Substitutions in a helical minibinder against eukaryotic translation initiation factor 6

The starting design was a 73-residue minibinder that rested its first and fourth helices against a helix near the end of its target, eukaryotic translation initiation factor 6 (eIF6).

Target: MSYRIDFEGSSEIGAYMSLTNTYCVIGRSQSNNVLKFLQENVAIPIVETTINSIRSVGSQCRGNRHGLLVPHTITDQEIMHIRNSLPEDVVVRRIEERLNALGNVILCNDHIAIIHGDLDKESEDLIRDVLQVHVYRQNIGQEPLVGTFGALNNQGMLVHPFTSTECQKELSELLEVNVVAGTINGGSQCVGGGVVANDWMCIAGIKTTNVEMAVIEGVFDLTGDQDLEARRRAIVDAIVR

Starting binder: NEDAEEFDELADLLEKYKPEDEERAIELIERFNLSAARKRRLIRLVRRGYPAGYLINQFFRAVEKRLEEEARR

A model of the two together, with the target as the first chain:
């Protein structure tokens, strides 16, 4: 399933939300158009919050099905609200990291994270433990802001358009996913700011073109949604025919 | 049909995949009718400990790609 929306007029929806397979965190808004959209279209918990009273929660936090990392600037009220709203088995942890736009400096799926090279060793260890992932210090091309210039699920990765084919191959081998270079929001290279994806859904900014959406749907393999029995039967039928 | 039986056997294993199944999964992947490159990719995913849902999806995709190529011949 794929959708195009805006967050109070902004197409940078990745700055305002974080989407995993088991929960979604979204910035507080006056219009509630995105919250209502999500409530109507997904069954996973949706947490509406701020972090340090700032609505751009997607750029400030990063998580997967195992955990959610939040910056040390989060208030006690905000972190408690998040903990109370998420599934019990999702660990919510403050991280004492100077590079506190965590959504920009950490990019992960449920198995592997790539991180900004300047994150300290304690932060790397916490990311590994909380998100239960292998952690690598890796740029996307020349860009160290991996969460700004990349988008990742368990099936695929979208990277900014100037990522060399050599770098795409390296990322594909490291992350064990298909890697495609492309744009979002009608030509933007800030693909992590323009799209959020899990394994069965993506949400892109409203300015994203039909061509860009087709690339996103292909790279994230969203057609691999749920009828595994029908898919299995179709394969068997094709083999025996 | 031996191809379909091998497909079903590996699909059954991956549907309920657990870490203790690693060696058996690798054996079944090695025998299955896929290109060497696709086998190496699937074996790598198994060795990295990806969960059952991801492994079975990637296996189905590899077989679908093979069948698409065969249909174009």
């Amino acid at each position: 399933m794929s959708y195009r929306i805006d967050f109070e007029g902004s197409s940078e929806i990745g700055a305002y939300m974080s989407l995993t397979n088991t929960y979604c965190v979204i910035g507080r808004s006056q219009s509630n158009n995105v919250l209502k959209f999500l409530q109507e279209n997904v069954a996973i918990p949706i947490v509406e919050t701020t972090i340090n009273s700032i609505r751009s929660v997607g750029s400030q936090c990063r998580g997967n099905r195992h955990g959610l990392l939040v910056p040390h600037t989060i208030t006690d009220q905000e972190i408690m609200h998040i903990r109370n709203s998420l599934p019990e088995d999702v660990v919510v942890r403050r991280i004492e990291e100077r590079l506190n736009a965590l959504g920009n400096v950490i990019l992960c799926n449920d198995h592997i994270a790539i991180i900004h090279g300047d994150l300290d060793k304690e932060s790397e260890d916490l990311i590994r433990d909380v998100l239960q992932v292998h952690v690598y210090r890796q740029n996307i091309g020349q860009e160290p802001l991996v969460g700004t210039f990349g988008a990742l699920n368990n099936q695929g990765m979208l990277v900014h358009p100037f990522t060399s084919t050599e770098c795409q191959k390296e990322l594909s081998e490291l992350l064990e996913v298909n890697v495609v270079a492309g744009t979002i929001n009608g030509g933007s290279q800030c693909v992590g700011g323009g799209v959020v994806a899990n394994d069965w859904m993506c949400i892109a900014g409203i300015k994203t073109t039909n061509v860009e959406m087709a690339v996103i749907e292909g790279v994230f393999d969203l057609t691999g949604d749920q009828d595994l029995e029908a898919r299995r039967r179709a394969i068997v039928d094709a083999i025996v025919r | 049909n031996e191809d379909a039986e091998e497909f079903d056997e590996l699909a059954d294993l991956l549907e309920k995949y657990k870490p203790e199944d690693e060696e058996r999964a690798i054996e079944l992947i090695e025998r299955f009718n896929l290109s060497a490159a696709r086998k190496r990719r699937l074996i790598r995913l198994v060795r990295r400990g990806y969960p059952a849902g991801y492994l079975i999806n990637q296996f189905f995709r590899a077989v679908e790609k093979r069948l698409e190529e065969e249909a174009r011949r």

Binder Phe7 and Phe60 packed around target Ile235, with Phe7 also reaching Val236 and Ile239. Binder Asp8, Asp12 and Glu15 formed salt bridges with target Arg232, and binder Glu64 paired with target Arg231. All structures and outcomes here came from computer prediction, with nothing measured in an assay. Substitutions were always made in the binder, on the best design so far, called the parent sequence.

The first design combined Phe7 to Ile, Arg41 to Asn, Tyr50 to Leu and Phe60 to Glu. Both phenylalanines had lain against the target helix, while Arg41 and Tyr50 had no stable partners. Carrying these, the binder was predicted to bind less well than the parent sequence. It had no reliable pose, plausibly because both rings were gone and a charge now faced a hydrophobic surface.

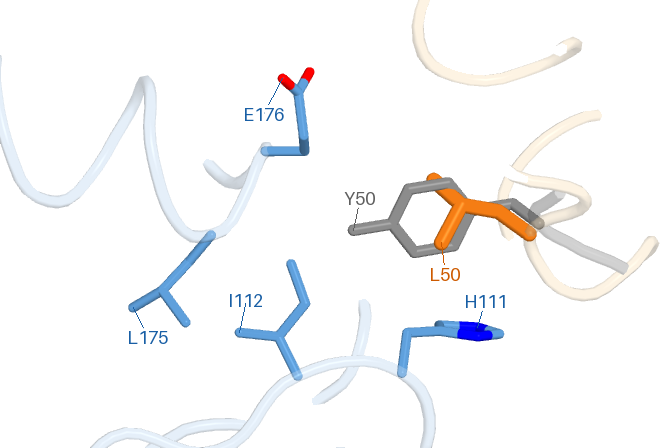
Tyr50 to Leu on the earlier pose near target His111, Ile112, Leu175 and Glu176, with old side chains gray, new ones orange and target residues blue. In every panel, a dashed line is a polar contact in that particular model; a bond that most other predictions lack is treated as absent in the text.

Next came Asn1 to Asp, Phe7 to Trp, Phe60 to Ile and Arg61 to Glu. Besides the phenylalanine packing, Asn1 had touched target Val240 and Arg61 had paired with target Asp221. Per the model, this set probably lowered affinity. The pose was again uncertain. Reshaping the hydrophobic contact and putting an acid opposite Asp221 could each have contributed.

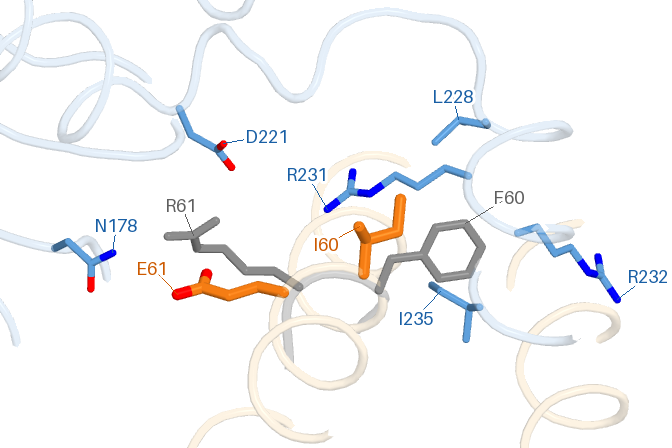
Phe60 to Ile and Arg61 to Glu on the earlier pose, with target Asp221, Leu228, Arg231, Arg232 and Ile235.

Asp8 to Val was paired with Tyr54 to Lys. Asp8 had bonded to target Arg232, while Tyr54 only grazed target Asn154 and Gln155. Predicted binding afterward was about unchanged. Val8 made little contact, but Lys54 packed on target Trp200, hydrogen-bonded to the Asp199 and Asp221 backbone and formed a salt bridge with Asp221. Gains and losses may have cancelled.

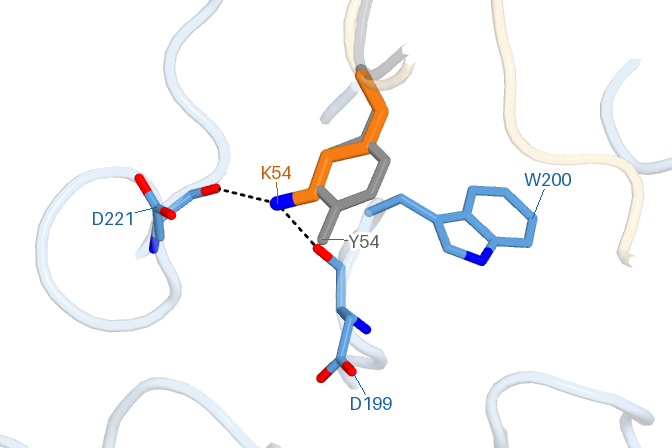
Tyr54 to Lys on the new pose, with target Asp199, Trp200 and Asp221.

Tyr50 to Ile and Pro51 to Lys altered loop residues that had no lasting target contact. In this variant, modelled recognition of the target was poorer than in the parent sequence. No dependable pose emerged. The contacts did not explain this, though proline may have helped shape the loop.

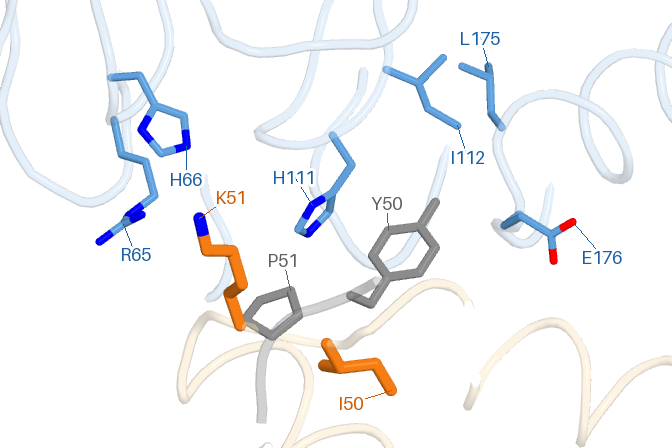
Tyr50 to Ile and Pro51 to Lys on the earlier pose, near target Arg65, His66, His111 and Ile112.

Arg48 to Asp and Tyr50 to Ala also replaced residues without steady partners. With them, the binder was predicted to bind better, and it became the parent sequence. The pose shifted: Asp48 met target Thr22 and formed a salt bridge with Arg65, Ala50 packed on target Trp200, and binder Tyr54 hydrogen-bonded to the target's Asp199 backbone. The charge reversal and smaller loop residue together probably let the binder settle against these target loops.

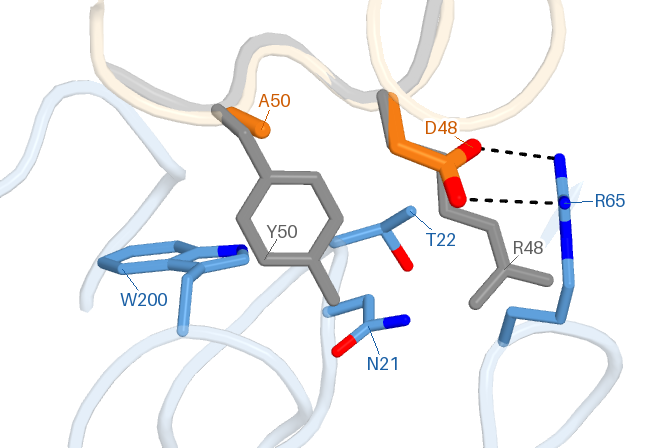
Arg48 to Asp and Tyr50 to Ala on the new pose, with target Asn21, Thr22, Arg65 and Trp200.

Asp3 to Val and Arg44 to Gln followed. Asp3 had packed on target Ile239, and Arg44 had hydrogen-bonded to target His111 while lying against the like-charged Arg65. The model suggested a large boost in affinity, and both were carried forward. Val3 still touched Ile239 and Gln44 still touched Arg65. A better hydrophobic match and relief of repulsion were both plausible, but could not be separated.

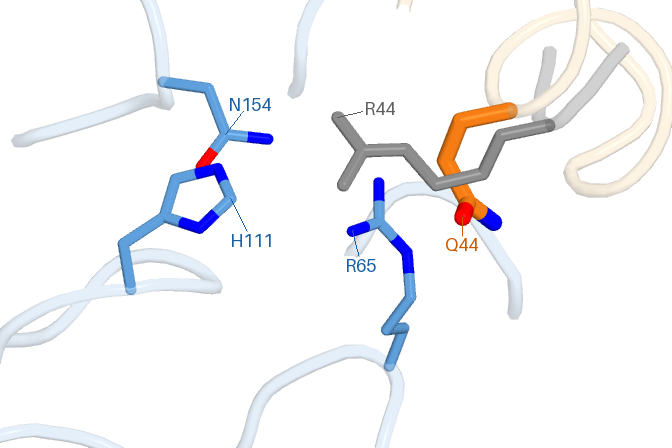
Arg44 to Gln, with target Arg65, His111 and Asn154.

Asn1 to His and Gln44 to Leu changed residues that had brushed target Ile239 and Val240 and rested on target Arg65, respectively. Computed binding fell sharply. His1 packed on Val240 and Leu44 stayed against Arg65, so the contacts offered little explanation. Leucine may have suited that polar neighborhood poorly.

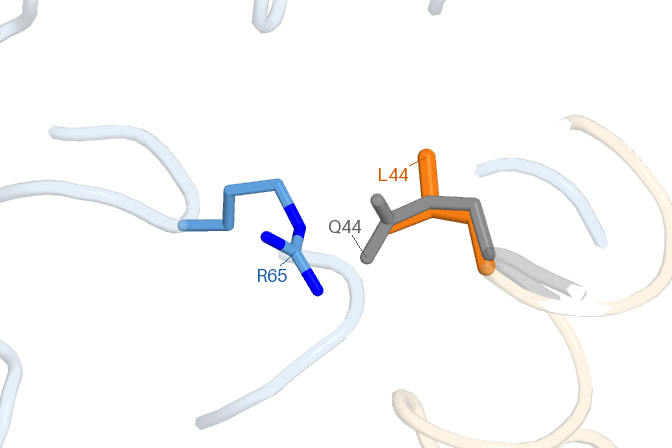
Gln44 to Leu beside target Arg65.

Gln44 to Arg and Ala50 to Tyr restored starting residues at positions touching target Arg65 and Trp200. Predicted recognition in this variant was far poorer than in the parent sequence. Arg44 moved to target His111 and Tyr50 to target Asn21 and Asn154, while binder Asp48 lost hold of Asn21 and Thr22. The bulky tyrosine may have crowded it out.

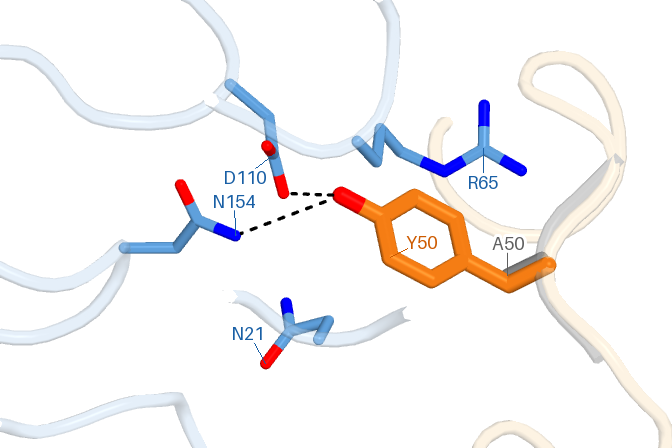
Ala50 to Tyr on the new pose, with target Asn21, Arg65, Asp110 and Asn154.

On the fourth helix, Ile56 to Glu, Asn57 to Ser, Phe60 to Tyr and Arg61 to Lys were tried together. On the target, Ile56 had skimmed Leu228, Asn57 had touched Gly224 and bonded to Arg231, Phe60 had covered the helix, and Arg61 had paired with Asp221. Carrying all four, the binder improved in predicted binding and became the parent sequence. Glu56 packed on Leu228, and Ser57 hydrogen-bonded to Arg231 and the Gly224 backbone, while Tyr60 and Lys61 kept the old contacts. A closer fit around serine was one possible reason.

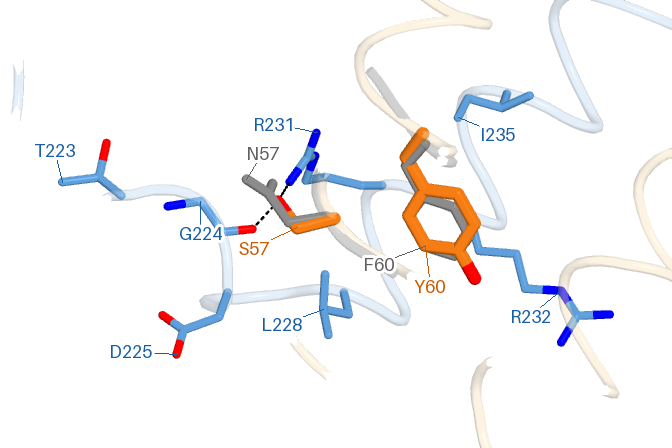
Phe60 to Tyr and Asn57 to Ser, with target Gly224, Leu228, Arg231, Arg232 and Ile235.

Phe7 to Trp and Leu45 to Tyr enlarged residues lying on the target helix and target Trp200, respectively. According to the model, affinity probably dropped a great deal. Trp7 kept the same partners, but binder Asp8 and Ala11 lost target Arg232, and Tyr45 packed on target Asp199 instead. The extra bulk may have disturbed both patches.

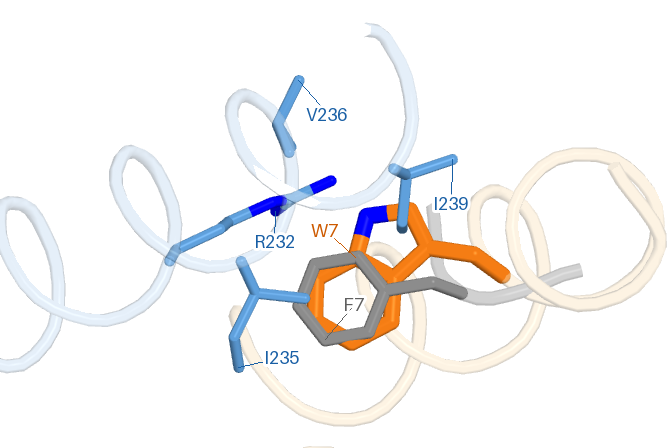
Phe7 to Trp, with target Arg232, Ile235, Val236 and Ile239.

Ala11 to Asn and Pro51 to Arg replaced compact residues that sat against target Arg232 and Trp200, respectively. Predicted binding afterward was greatly reduced. The model could not place the binder with confidence, perhaps because larger polar side chains did not fit these spots.

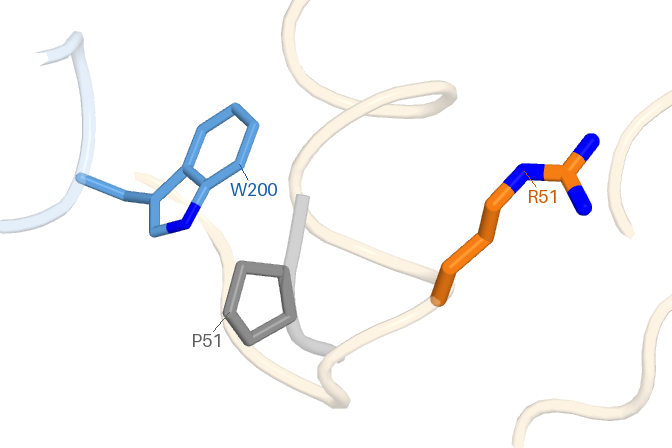
Pro51 to Arg on the earlier pose, beside target Trp200.

Pro51 to Tyr came with Tyr54 to Met. Both old residues had packed on target Trp200, and Tyr54 had also touched target Leu222 and hydrogen-bonded to the Asp199 and Asp221 backbone. Modelled recognition was far poorer than in the parent sequence, with no trustworthy pose. Methionine could not donate those side-chain hydrogen bonds, and losing proline may have unsettled the loop.

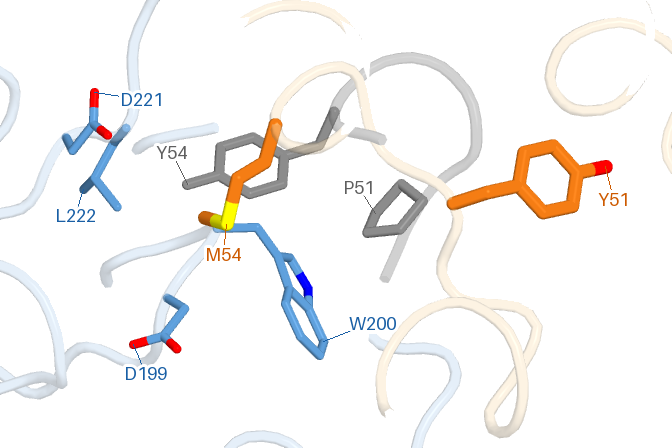
Tyr54 to Met and Pro51 to Tyr on the earlier pose, with target Asp199, Trp200, Asp221 and Leu222.

Asp8 to Tyr and Gly53 to Leu replaced a salt-bridge partner of target Arg232 and a residue just reaching target Asp225 and Leu228. With these, the binder was expected to bind less well. Tyr8 packed on target Val236, Leu53 added little, and binder Ala11 left Arg232. Since the earlier Val8 design had given up the same bridge without a net predicted cost, bulk may have mattered more than charge.

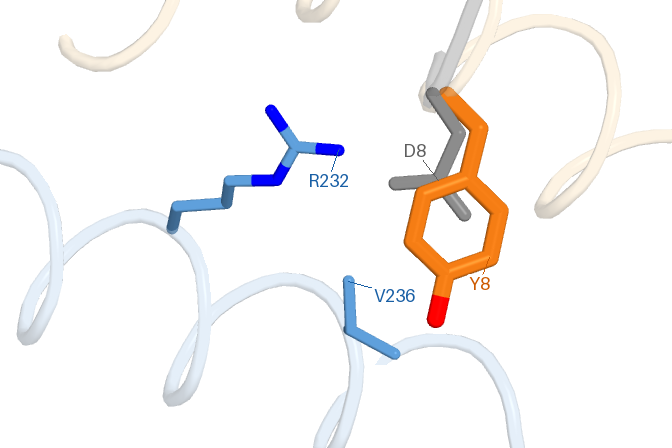
Asp8 to Tyr, with target Arg232 and Val236.

Another design combined Val3 to Glu, Asp8 to Glu, Asp12 to Glu and Gln44 to Arg. Val3 had touched target Ile239, both aspartates target Arg232, and Gln44 target Arg65. Per the model, affinity probably stayed about the same, and the parent sequence was retained. Glu3 still packed on Ile239, Glu8 kept its bridge and reached target Val236, and Glu12 hardly met Arg232. Arg44 again sat near Arg65, so that repulsion was apparently tolerable or offset here.

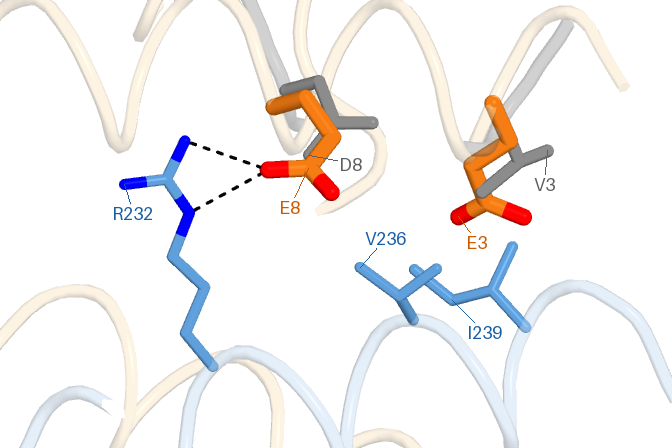
Asp8 to Glu and Val3 to Glu, with target Arg232, Val236 and Ile239.

Glu15 to Arg, Ser57 to Asp, Tyr60 to Phe and Leu67 to Trp came next. On the target, Glu15 had paired with Arg232, Ser57 had bonded to Gly224 and Arg231, Tyr60 had covered the helix, and Leu67 had touched Ile239. Computed binding was reduced. Arg15 paired with target Glu229 but lay near Arg232, Asp57 bridged to Arg231 without bonding to Gly224, Phe60 packed as before, and Trp67 moved to target Ile235 and Ala238. The new salt bridges apparently did not repay the losses.

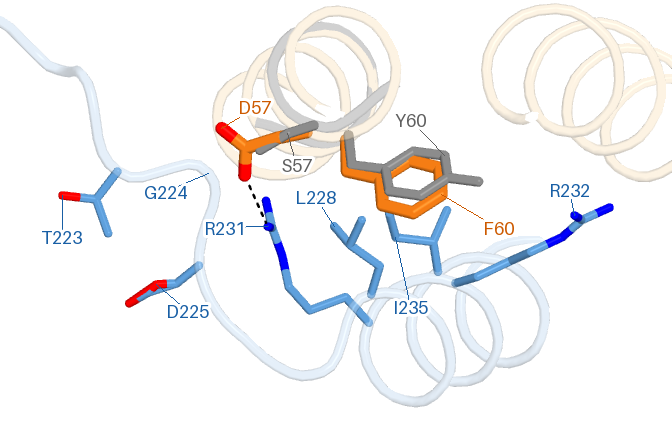
Tyr60 to Phe and Ser57 to Asp, with target Gly224, Leu228, Arg231, Arg232 and Ile235.

Asn1 to Ser, Gln44 to Arg, Asp48 to Glu and Glu56 to Ile were also combined. The old residues had touched, in order, target Val240, Arg65, the pocket of Asn21, Thr22, Arg65 and Trp200, and Leu228. Predicted recognition was far poorer than in the parent sequence. Ser1, Arg44 and Ile56 made only glancing contacts, Glu48 kept the Arg65 bridge but stopped packing on Asn21 and Trp200, and binder Arg41 lost target Gln155. Several small losses probably added up.

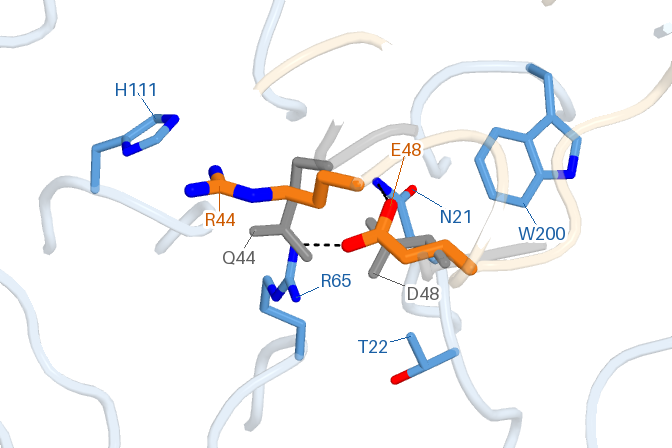
Asp48 to Glu and Gln44 to Arg, with target Asn21, Thr22, Arg65, His111 and Trp200.

The best design overall carried Val3, Gln44, Asp48, Ala50, Glu56, Ser57, Tyr60 and Lys61. It had a confidently modelled interface and was predicted to bind far better than the start.

Final binder: NEVAEEFDELADLLEKYKPEDEERAIELIERFNLSAARKRRLIQLVRDGAPAGYLESQFYKAVEKRLEEEARR

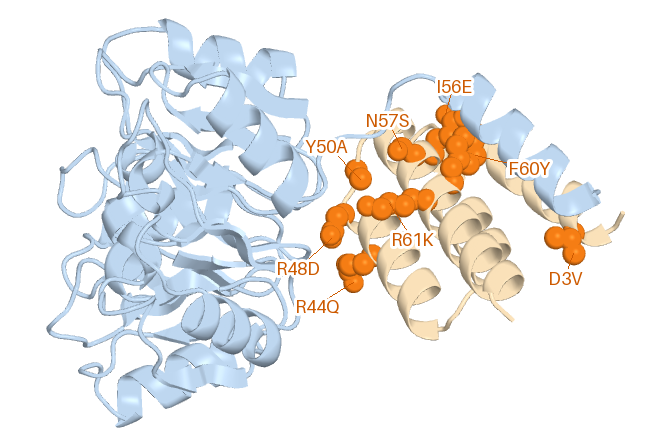
The final complex, with the target pale blue, the binder pale orange and side chains that differ from the start as orange spheres.

The predictions favored a binder that held two areas of eIF6. Against the target helix around Ile235 and Ile239, that meant Phe7, an aromatic ring at 60, and aliphatic residues at 11, 63 and 67. Acids at binder positions 8, 12, 15 and 64 complemented target Arg232 and Arg231, Ser57 bonded to target Gly224 and Arg231, and a basic residue at 61 met target Asp221.

At the target loops, they favored binder Asp48 and a neutral, polar Gln44 beside Arg65, Leu45, Ala50 and Pro51 around Trp200, and a hydrogen-bond donor at 54 for the Asp199 and Asp221 backbone. Designs fared worse when they replaced Phe7 or Pro51, removed the ring at 60, or put a large residue back at 50. Because every substitution arrived with others, these preferences remained inferences from combinations.